The starting design is a nanobody that lies against strands and helices of an SseB C-terminal domain-containing protein from Listeria monocytogenes.

Target: FLEEEMLNIKSGEQLSIGLPENVPRLLENNLITYFEKNQKINSAYLLQILRRQRDKSLLLVVDFNGGEDEFQRMVRELEMSITTEDIFEVISLDTDFSKEITEGKTPIYNKQ

Starting nanobody: EVQLVESGGGLVQAGGSLRLSCVASGISVGNAILAWYRQPPGNERDWVATIVLDLTFYADSVKGRFTVSRDNAKNTLYLQMNSLEPEDTATYYCWDDTRRIWGQGTLVTVSS

Predicted structure:
Amino acid sequence: FLEEEMLNIKSGEQLSIGLPENVPRLLENNLITYFEKNQKINSAYLLQILRRQRDKSLLLVVDFNGGEDEFQRMVRELEMSITTEDIFEVISLDTDFSKEITEGKTPIYNKQ
Amino acid sequence: EVQLVESGGGLVQAGGSLRLSCVASGISVGNAILAWYRQPPGNERDWVATIVLDLTFYADSVKGRFTVSRDNAKNTLYLQMNSLEPEDTATYYCWDDTRRIWGQGTLVTVSS
């Protein structure tokens, strides 16, 4: 399954955003706990920007079924209720860019 | 308040070049996920390019002809468009992926 680094070469930046190598378990568990409480989240992807800096290199992409104000509230709740120091940005899975970088990757969360 | 203001559009002959600018206020372009979109006359907005940190992503239709970049000192995003074709005619918009804010757009017309 790690084939996205070799097989899903994106036309521009080869292997530039991929699955994270080492995710702190506390961060992953806190994220999943939050996602389970928010009924507007259908799925989420945790990705890593694979470049020289490792500070704030994680990108969270959320398939969110809500309005813009609700999305921004979700982002604030994540910042307040869990440690997000490593997360560079939170974006919605509703653009060509966000769909391209998540294509073929396994989400960290799927709503049951 | 975040604002994005595009400029640099105009009339250009096929095969020509044009550089678009997007001046940002209320954010730092160096820490944002920024994109260019375009809306051809009578059509929907199409993704053109995205920049995140040092990484760039392009739609297949513009690869090798368009270059997205930023100047952090001027807080400005650029789109360098070379080898322009009539189908590149569109209103070009700047987009902040995280804050989900559009600019007002700048019209590019490519004549035969």

Numbering runs sequentially along each chain, not by an antibody scheme. Binder Ile33, Trp47, Thr50 and Phe57 gather around target Phe97, while CDR3 reaches target Glu68, Glu89 and Asp94. All structures and outcomes here are model predictions, untested by experiment.

What happens with valine in place of both binder Leu53, which rests on target Ile49 and Phe88, and binder Thr98, which hydrogen-bonds to target Gln72 and Glu89? Predicted affinity is higher, and this becomes the baseline. The pose shifts, with Val53 against target Arg51, Val98 against target Glu89 and binder Val52 meeting target Ile49 and Phe97. The new seating may outweigh the lost hydrogen bonds.

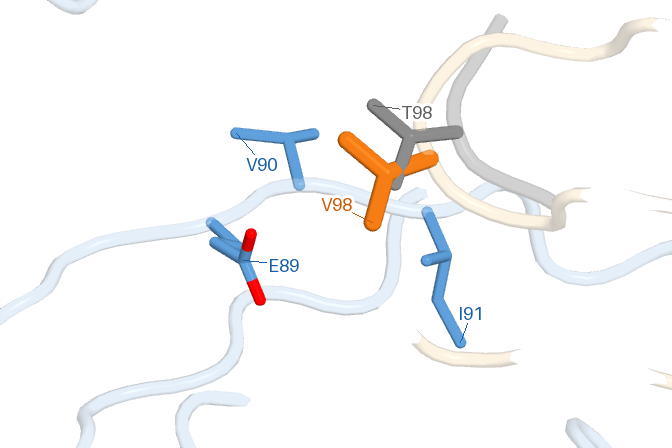
Valine (orange) in place of binder Thr98 (gray), with target Glu89, Val90 and Ile91 (blue). In every panel, a dashed line is a polar contact in that particular model; the discussion ignores those that don't recur across predictions.

How does phenylalanine in place of binder Asn31 fare alongside threonine in place of Val53? The asparagine grazes target Arg51 and Glu89, and the valine leans on Arg51. The pair is predicted to be beneficial and is kept. Phe31 makes a backbone hydrogen bond to target Arg51 and packs against it and Ile87, Thr53 touches only lightly, and binder Arg99 gains a salt bridge to target Glu89. Firmer CDR1 anchoring may help, though neither change is isolated.

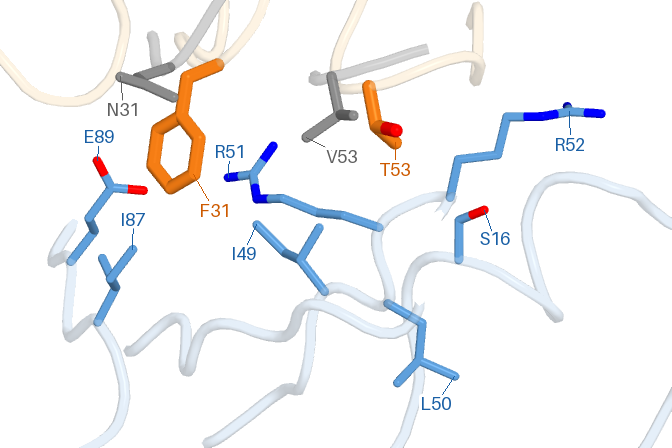
Phenylalanine and threonine in place of binder Asn31 and Val53, with target Arg51, Ile87 and Glu89.

Binder Val52 brushes target Ile17, Ile49, Arg51 and Phe97, and binder Asp97 brushes target Ile91, Thr95 and Phe97. What follows from tyrosine in place of Val52 and valine in place of Asp97? This is a much poorer predicted binder. Tyr52 meets target Ile49 and Val97 meets target Ile91, but the pose moves and binder Phe31 loses target Arg51, perhaps because the tyrosine needs more room.

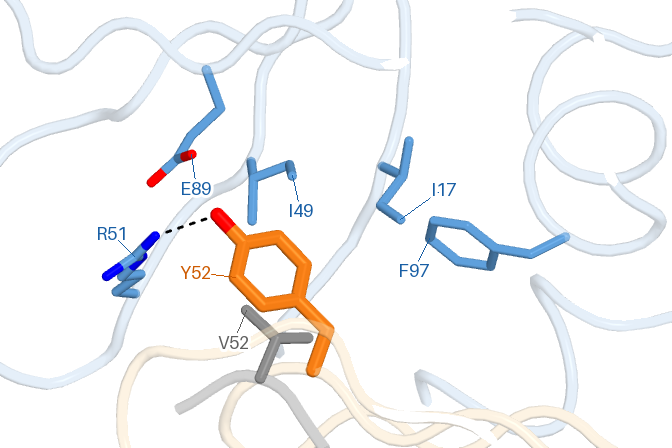
Tyrosine in place of binder Val52, with target Ile17, Ile49 and Phe97.

Binder Arg100 lies against target Glu68 and Phe71 and forms salt bridges with Glu68 and Asp94. What does lysine in its place do? Predicted affinity is far lower, and no reliable pose emerges. Charge alone seems insufficient: arginine's longer reach and broad guanidinium group probably let it span both acids.

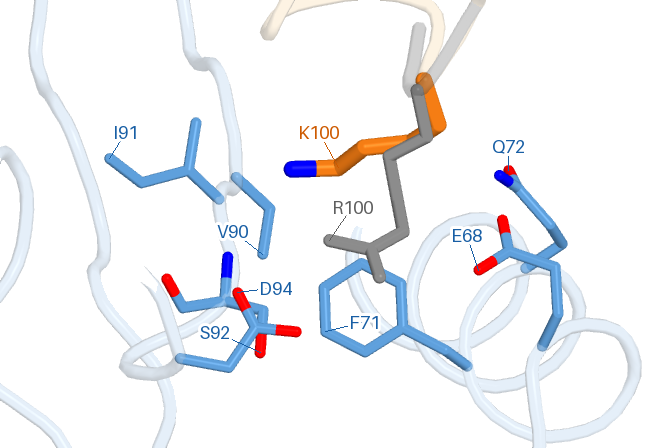
Lysine in place of binder Arg100, overlaid on the earlier pose, with target Glu68, Phe71 and Asp94.

What about tryptophan in place of binder Val98, which sits on target Glu89 and Ile91, with asparagine in place of the salt-bridging Arg100? The variant is expected to be a much weaker binder. It cannot be placed with confidence, so added bulk, lost charge or both could be responsible.

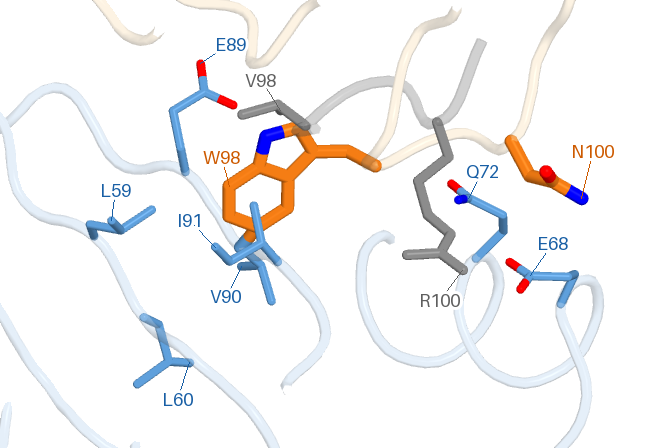
Tryptophan and asparagine in place of binder Val98 and Arg100, with target Glu68, Glu89 and Ile91.

Binder Phe31 touches target Arg51 and Ile87. How does leucine in its place compare? The change is predicted to be neutral, and phenylalanine stays. Leu31 gives up the packing but retains the backbone hydrogen bond to target Arg51, suggesting that the ring is dispensable.

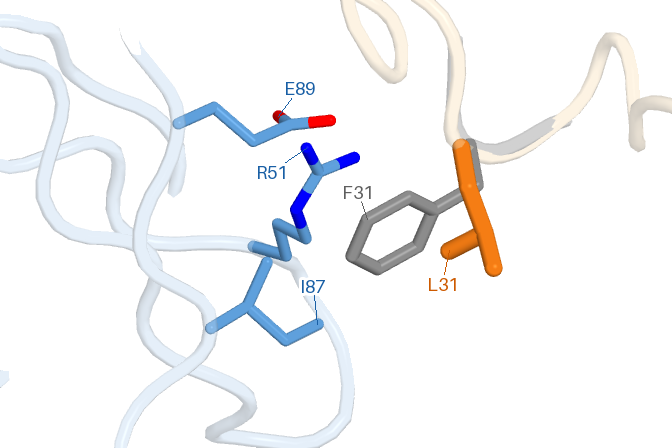
Leucine in place of binder Phe31, with target Arg51 and Ile87.

What comes of phenylalanine in place of the lightly engaged binder Val52, plus histidine in place of Arg100, the partner of target Glu68 and Asp94? The design is far inferior by the score. In a shifted pose, Phe52 reaches target Leu59, Ile91 and Phe97, while His100 hydrogen-bonds to the backbone of target Asp94. That apparently cannot offset losing both salt bridges and binder Phe31's hold on target Arg51.

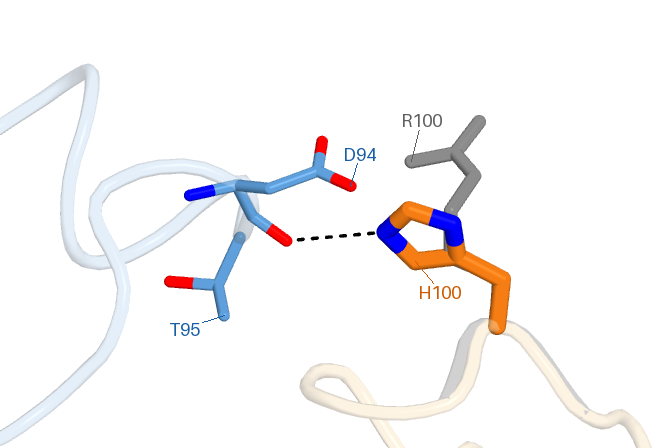
Histidine in place of binder Arg100, with the old binder overlaid on the new pose, beside target Asp94 and Thr95.

Binder Asp97 skims target Ile91, Thr95 and Phe97, and binder Val98 covers target Glu89 and Ile91. How do tryptophan in place of Asp97 and alanine in place of Val98 fare? They are predicted to be strongly deleterious, with no dependable pose. The indole may crowd the site, or alanine may leave a gap.

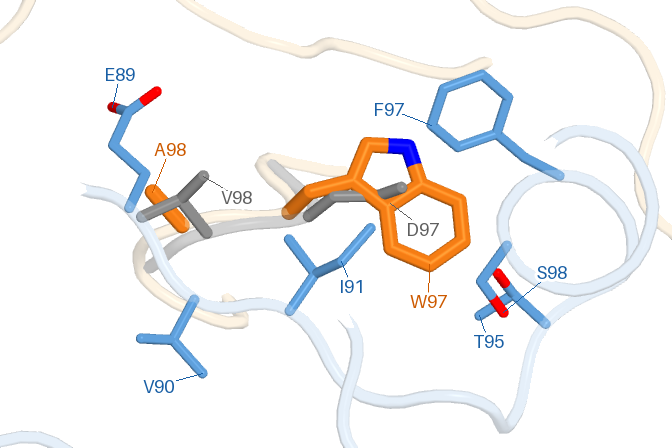
Tryptophan and alanine in place of binder Asp97 and Val98, overlaid on the earlier pose, with target Glu89, Ile91 and Phe97.

What is the effect of threonine in place of binder Phe31, the neighbor of target Arg51 and Ile87? Predicted affinity falls sharply. Thr31 makes no lasting contact, the binder's salt bridges to target Glu89 and Asp94 disappear, and binder Asp54 nears the like-charged target Glu13. A short, beta-branched residue may fail to position the backbone as phenylalanine and leucine do.

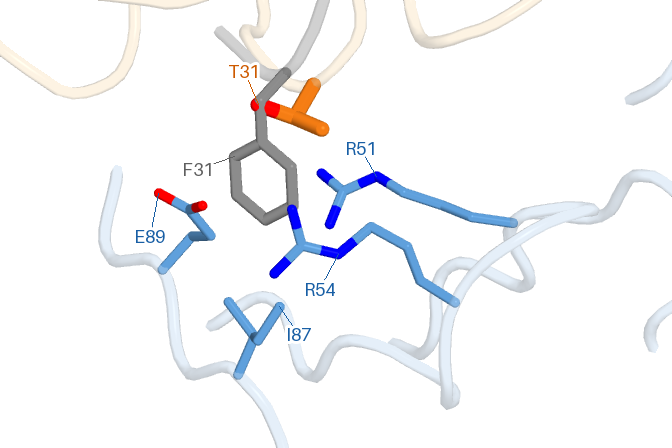
Threonine in place of binder Phe31, with target Arg51, Ile87 and Glu89.

Binder Val52 sits just within reach of target Ile17, Ile49, Arg51 and Phe97. What does histidine in its place bring? The result is a far poorer predicted binder with an uncertain pose. As the earlier paired changes suggested, a ring probably fits badly in this largely nonpolar space.

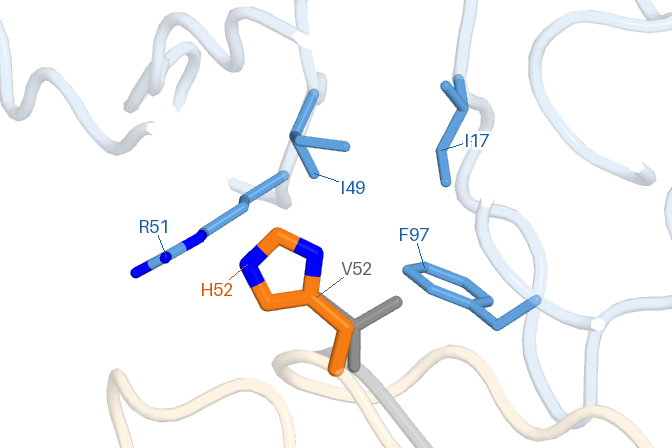
Histidine in place of binder Val52, with target Ile17, Ile49 and Phe97.

And glutamate in place of binder Asp97, which only grazes target Ile91, Thr95 and Phe97? This is expected to be a much stronger binder and becomes the baseline. Glu97 packs against all three and hydrogen-bonds to target Thr95, although binder Trp47 leaves target Phe97. One extra methylene seems to close the gap while keeping a hydrogen-bond acceptor, which valine and tryptophan lack.

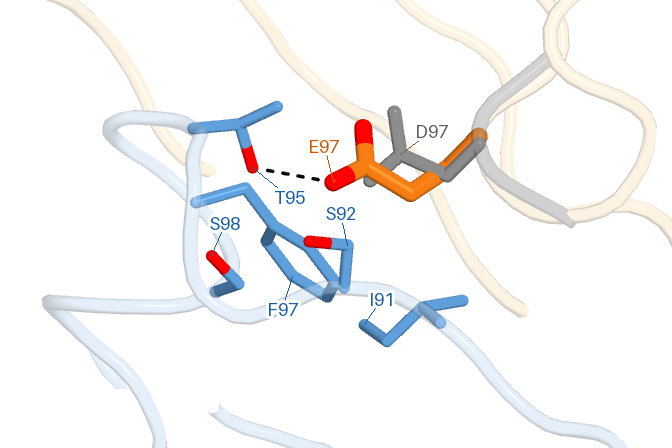
Glutamate in place of binder Asp97, with target Ile91, Thr95 and Phe97.

Binder Thr53 now rests on target Arg51, and binder Leu55 on target Ser16 and Ile17. What happens with arginine in place of Thr53 and valine in place of Leu55? Predicted affinity is lower. Arg53 hydrogen-bonds to target Ser57, while Val55 keeps only target Ser16. Lost packing on target Ile17, or a positive charge near target Arg51, may be the cost.

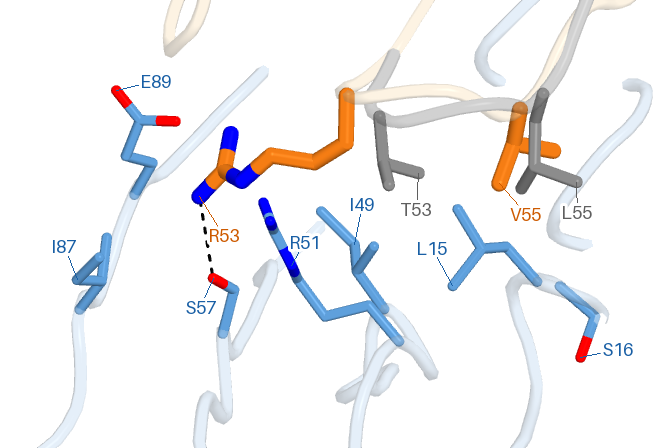
Arginine and valine in place of binder Thr53 and Leu55, with target Ser16, Arg51 and Ser57.

How does tyrosine perform in place of binder Phe31, which lies along target Arg51? Predicted affinity is essentially unchanged, so the baseline stands. Tyr31 keeps both the packing and the backbone hydrogen bond, and its hydroxyl appears to add nothing.

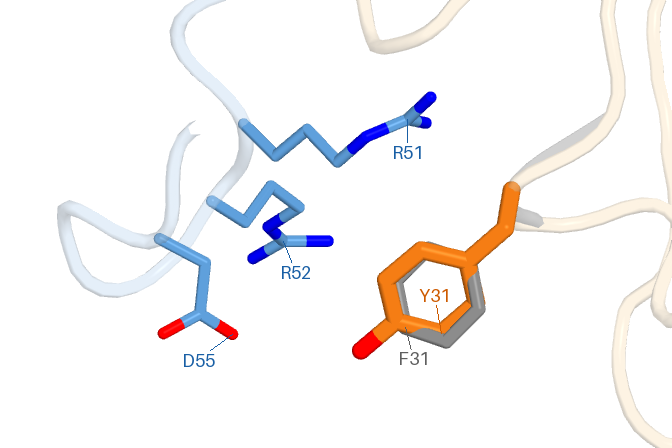
Tyrosine in place of binder Phe31, with target Arg51, Arg52 and Asp55.

Binder Phe57 covers target Ile17, Phe97 and Ile101, while binder Arg100 bridges target Glu68 and Asp94. What of leucine in place of Phe57 and tyrosine in place of Arg100? The design is markedly inferior by the score. Leu57 touches target Phe97 and Glu100 but neither isoleucine. Tyr100 packs on target Glu68 and hydrogen-bonds to Asp94, without salt bridges. Either loss could matter.

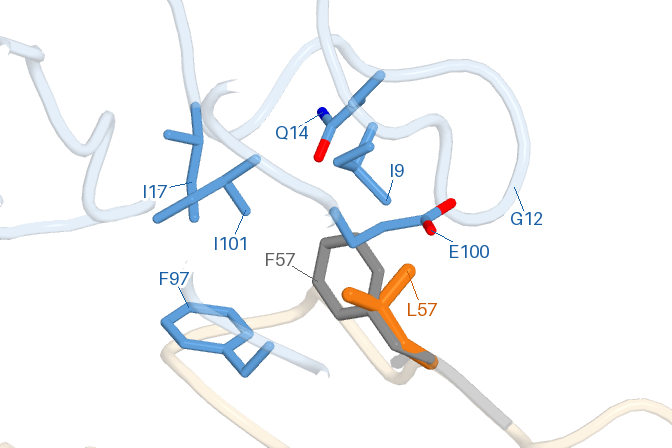
Leucine in place of binder Phe57, with target Ile17, Phe97, Glu100 and Ile101.

Binder Val52 now packs against target Ile49 and Phe97, whereas binder Thr56 has no steady partner. What results from phenylalanine in place of Val52 and leucine in place of Thr56? The pair is predicted to be highly deleterious. Phe52 keeps the same neighbors and Leu56 finds none, but binder Phe57 loses target Ile17. Crowding by the ring is plausible, though the contacts explain little of so large a drop.

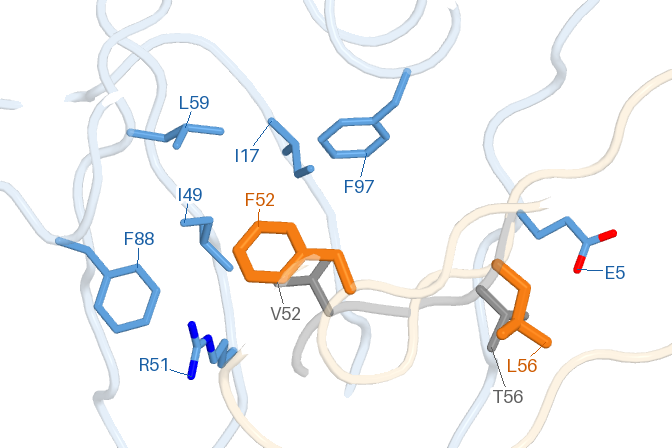
Phenylalanine and leucine in place of binder Val52 and Thr56, with target Ile17, Ile49 and Phe97.

What does alanine in place of the unengaged binder Thr56 do, together with histidine in place of Arg100, which touches target Glu68, Phe71 and Asp94? A far weaker binder is expected. Ala56 remains unengaged, and His100 hydrogen-bonds to target Glu68 and touches Phe71 but misses Asp94. The missing salt bridges are the likelier cause.

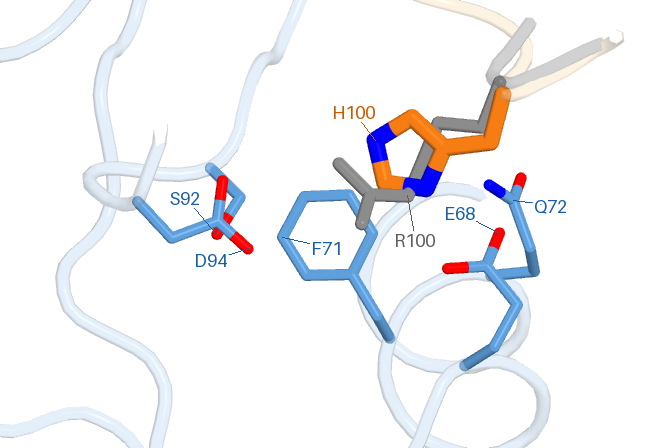
Histidine in place of binder Arg100, with target Glu68, Phe71 and Asp94.

How do isoleucine in place of binder Phe57, which spans target Ile17, Phe97 and Ile101, and asparagine in place of the doubly salt-bridged Arg100 fare? Predicted affinity is much lower. Ile57 retains only target Phe97, Asn100 reaches only target Glu68, and binder Leu55 slips off target Ser16. Both replacements seem too small to span their sites.

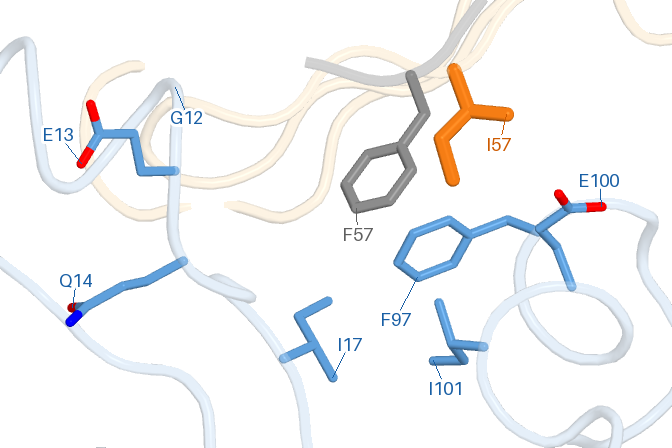
Isoleucine in place of binder Phe57, with target Ile17, Phe97 and Ile101.

The best design carries Phe31, Thr53, Glu97 and Val98. Its modelled interface is confident, and its predicted affinity is far above that of the start.

Final nanobody: EVQLVESGGGLVQAGGSLRLSCVASGISVGFAILAWYRQPPGNERDWVATIVTDLTFYADSVKGRFTVSRDNAKNTLYLQMNSLEPEDTATYYCWDEVRRIWGQGTLVTVSS

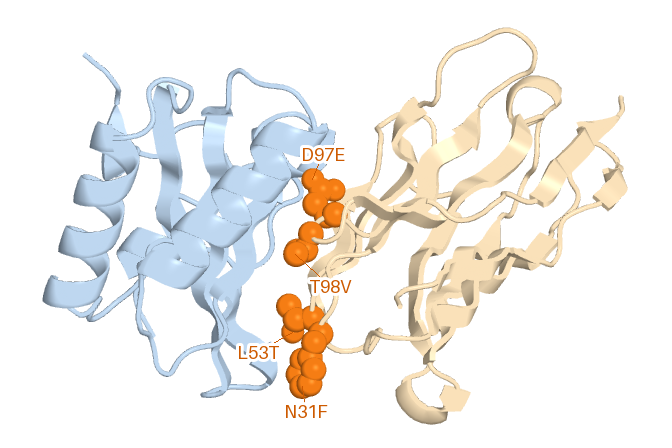
The final complex, with the target pale blue, the binder pale orange and side chains that differ from the start as orange spheres.

Against this target, the predictions favor a CDR3 with glutamate at 97 to reach target Thr95, and arginines at 99 and 100 to pair with target Glu89, Glu68 and Asp94. Binder position 31 does well with phenylalanine, tyrosine or leucine, each keeping the backbone bond to target Arg51. The nonpolar patch around target Phe97 appears to suit isoleucine at binder position 33, a compact valine at 52, leucine at 55 and phenylalanine at 57. The support for 55 and 57, as for Thr53 and Val98, comes from paired changes, and 33 and 99 are never varied. The predictions argue against threonine at 31, rings at 52 and any of the tested replacements for Arg100, even lysine.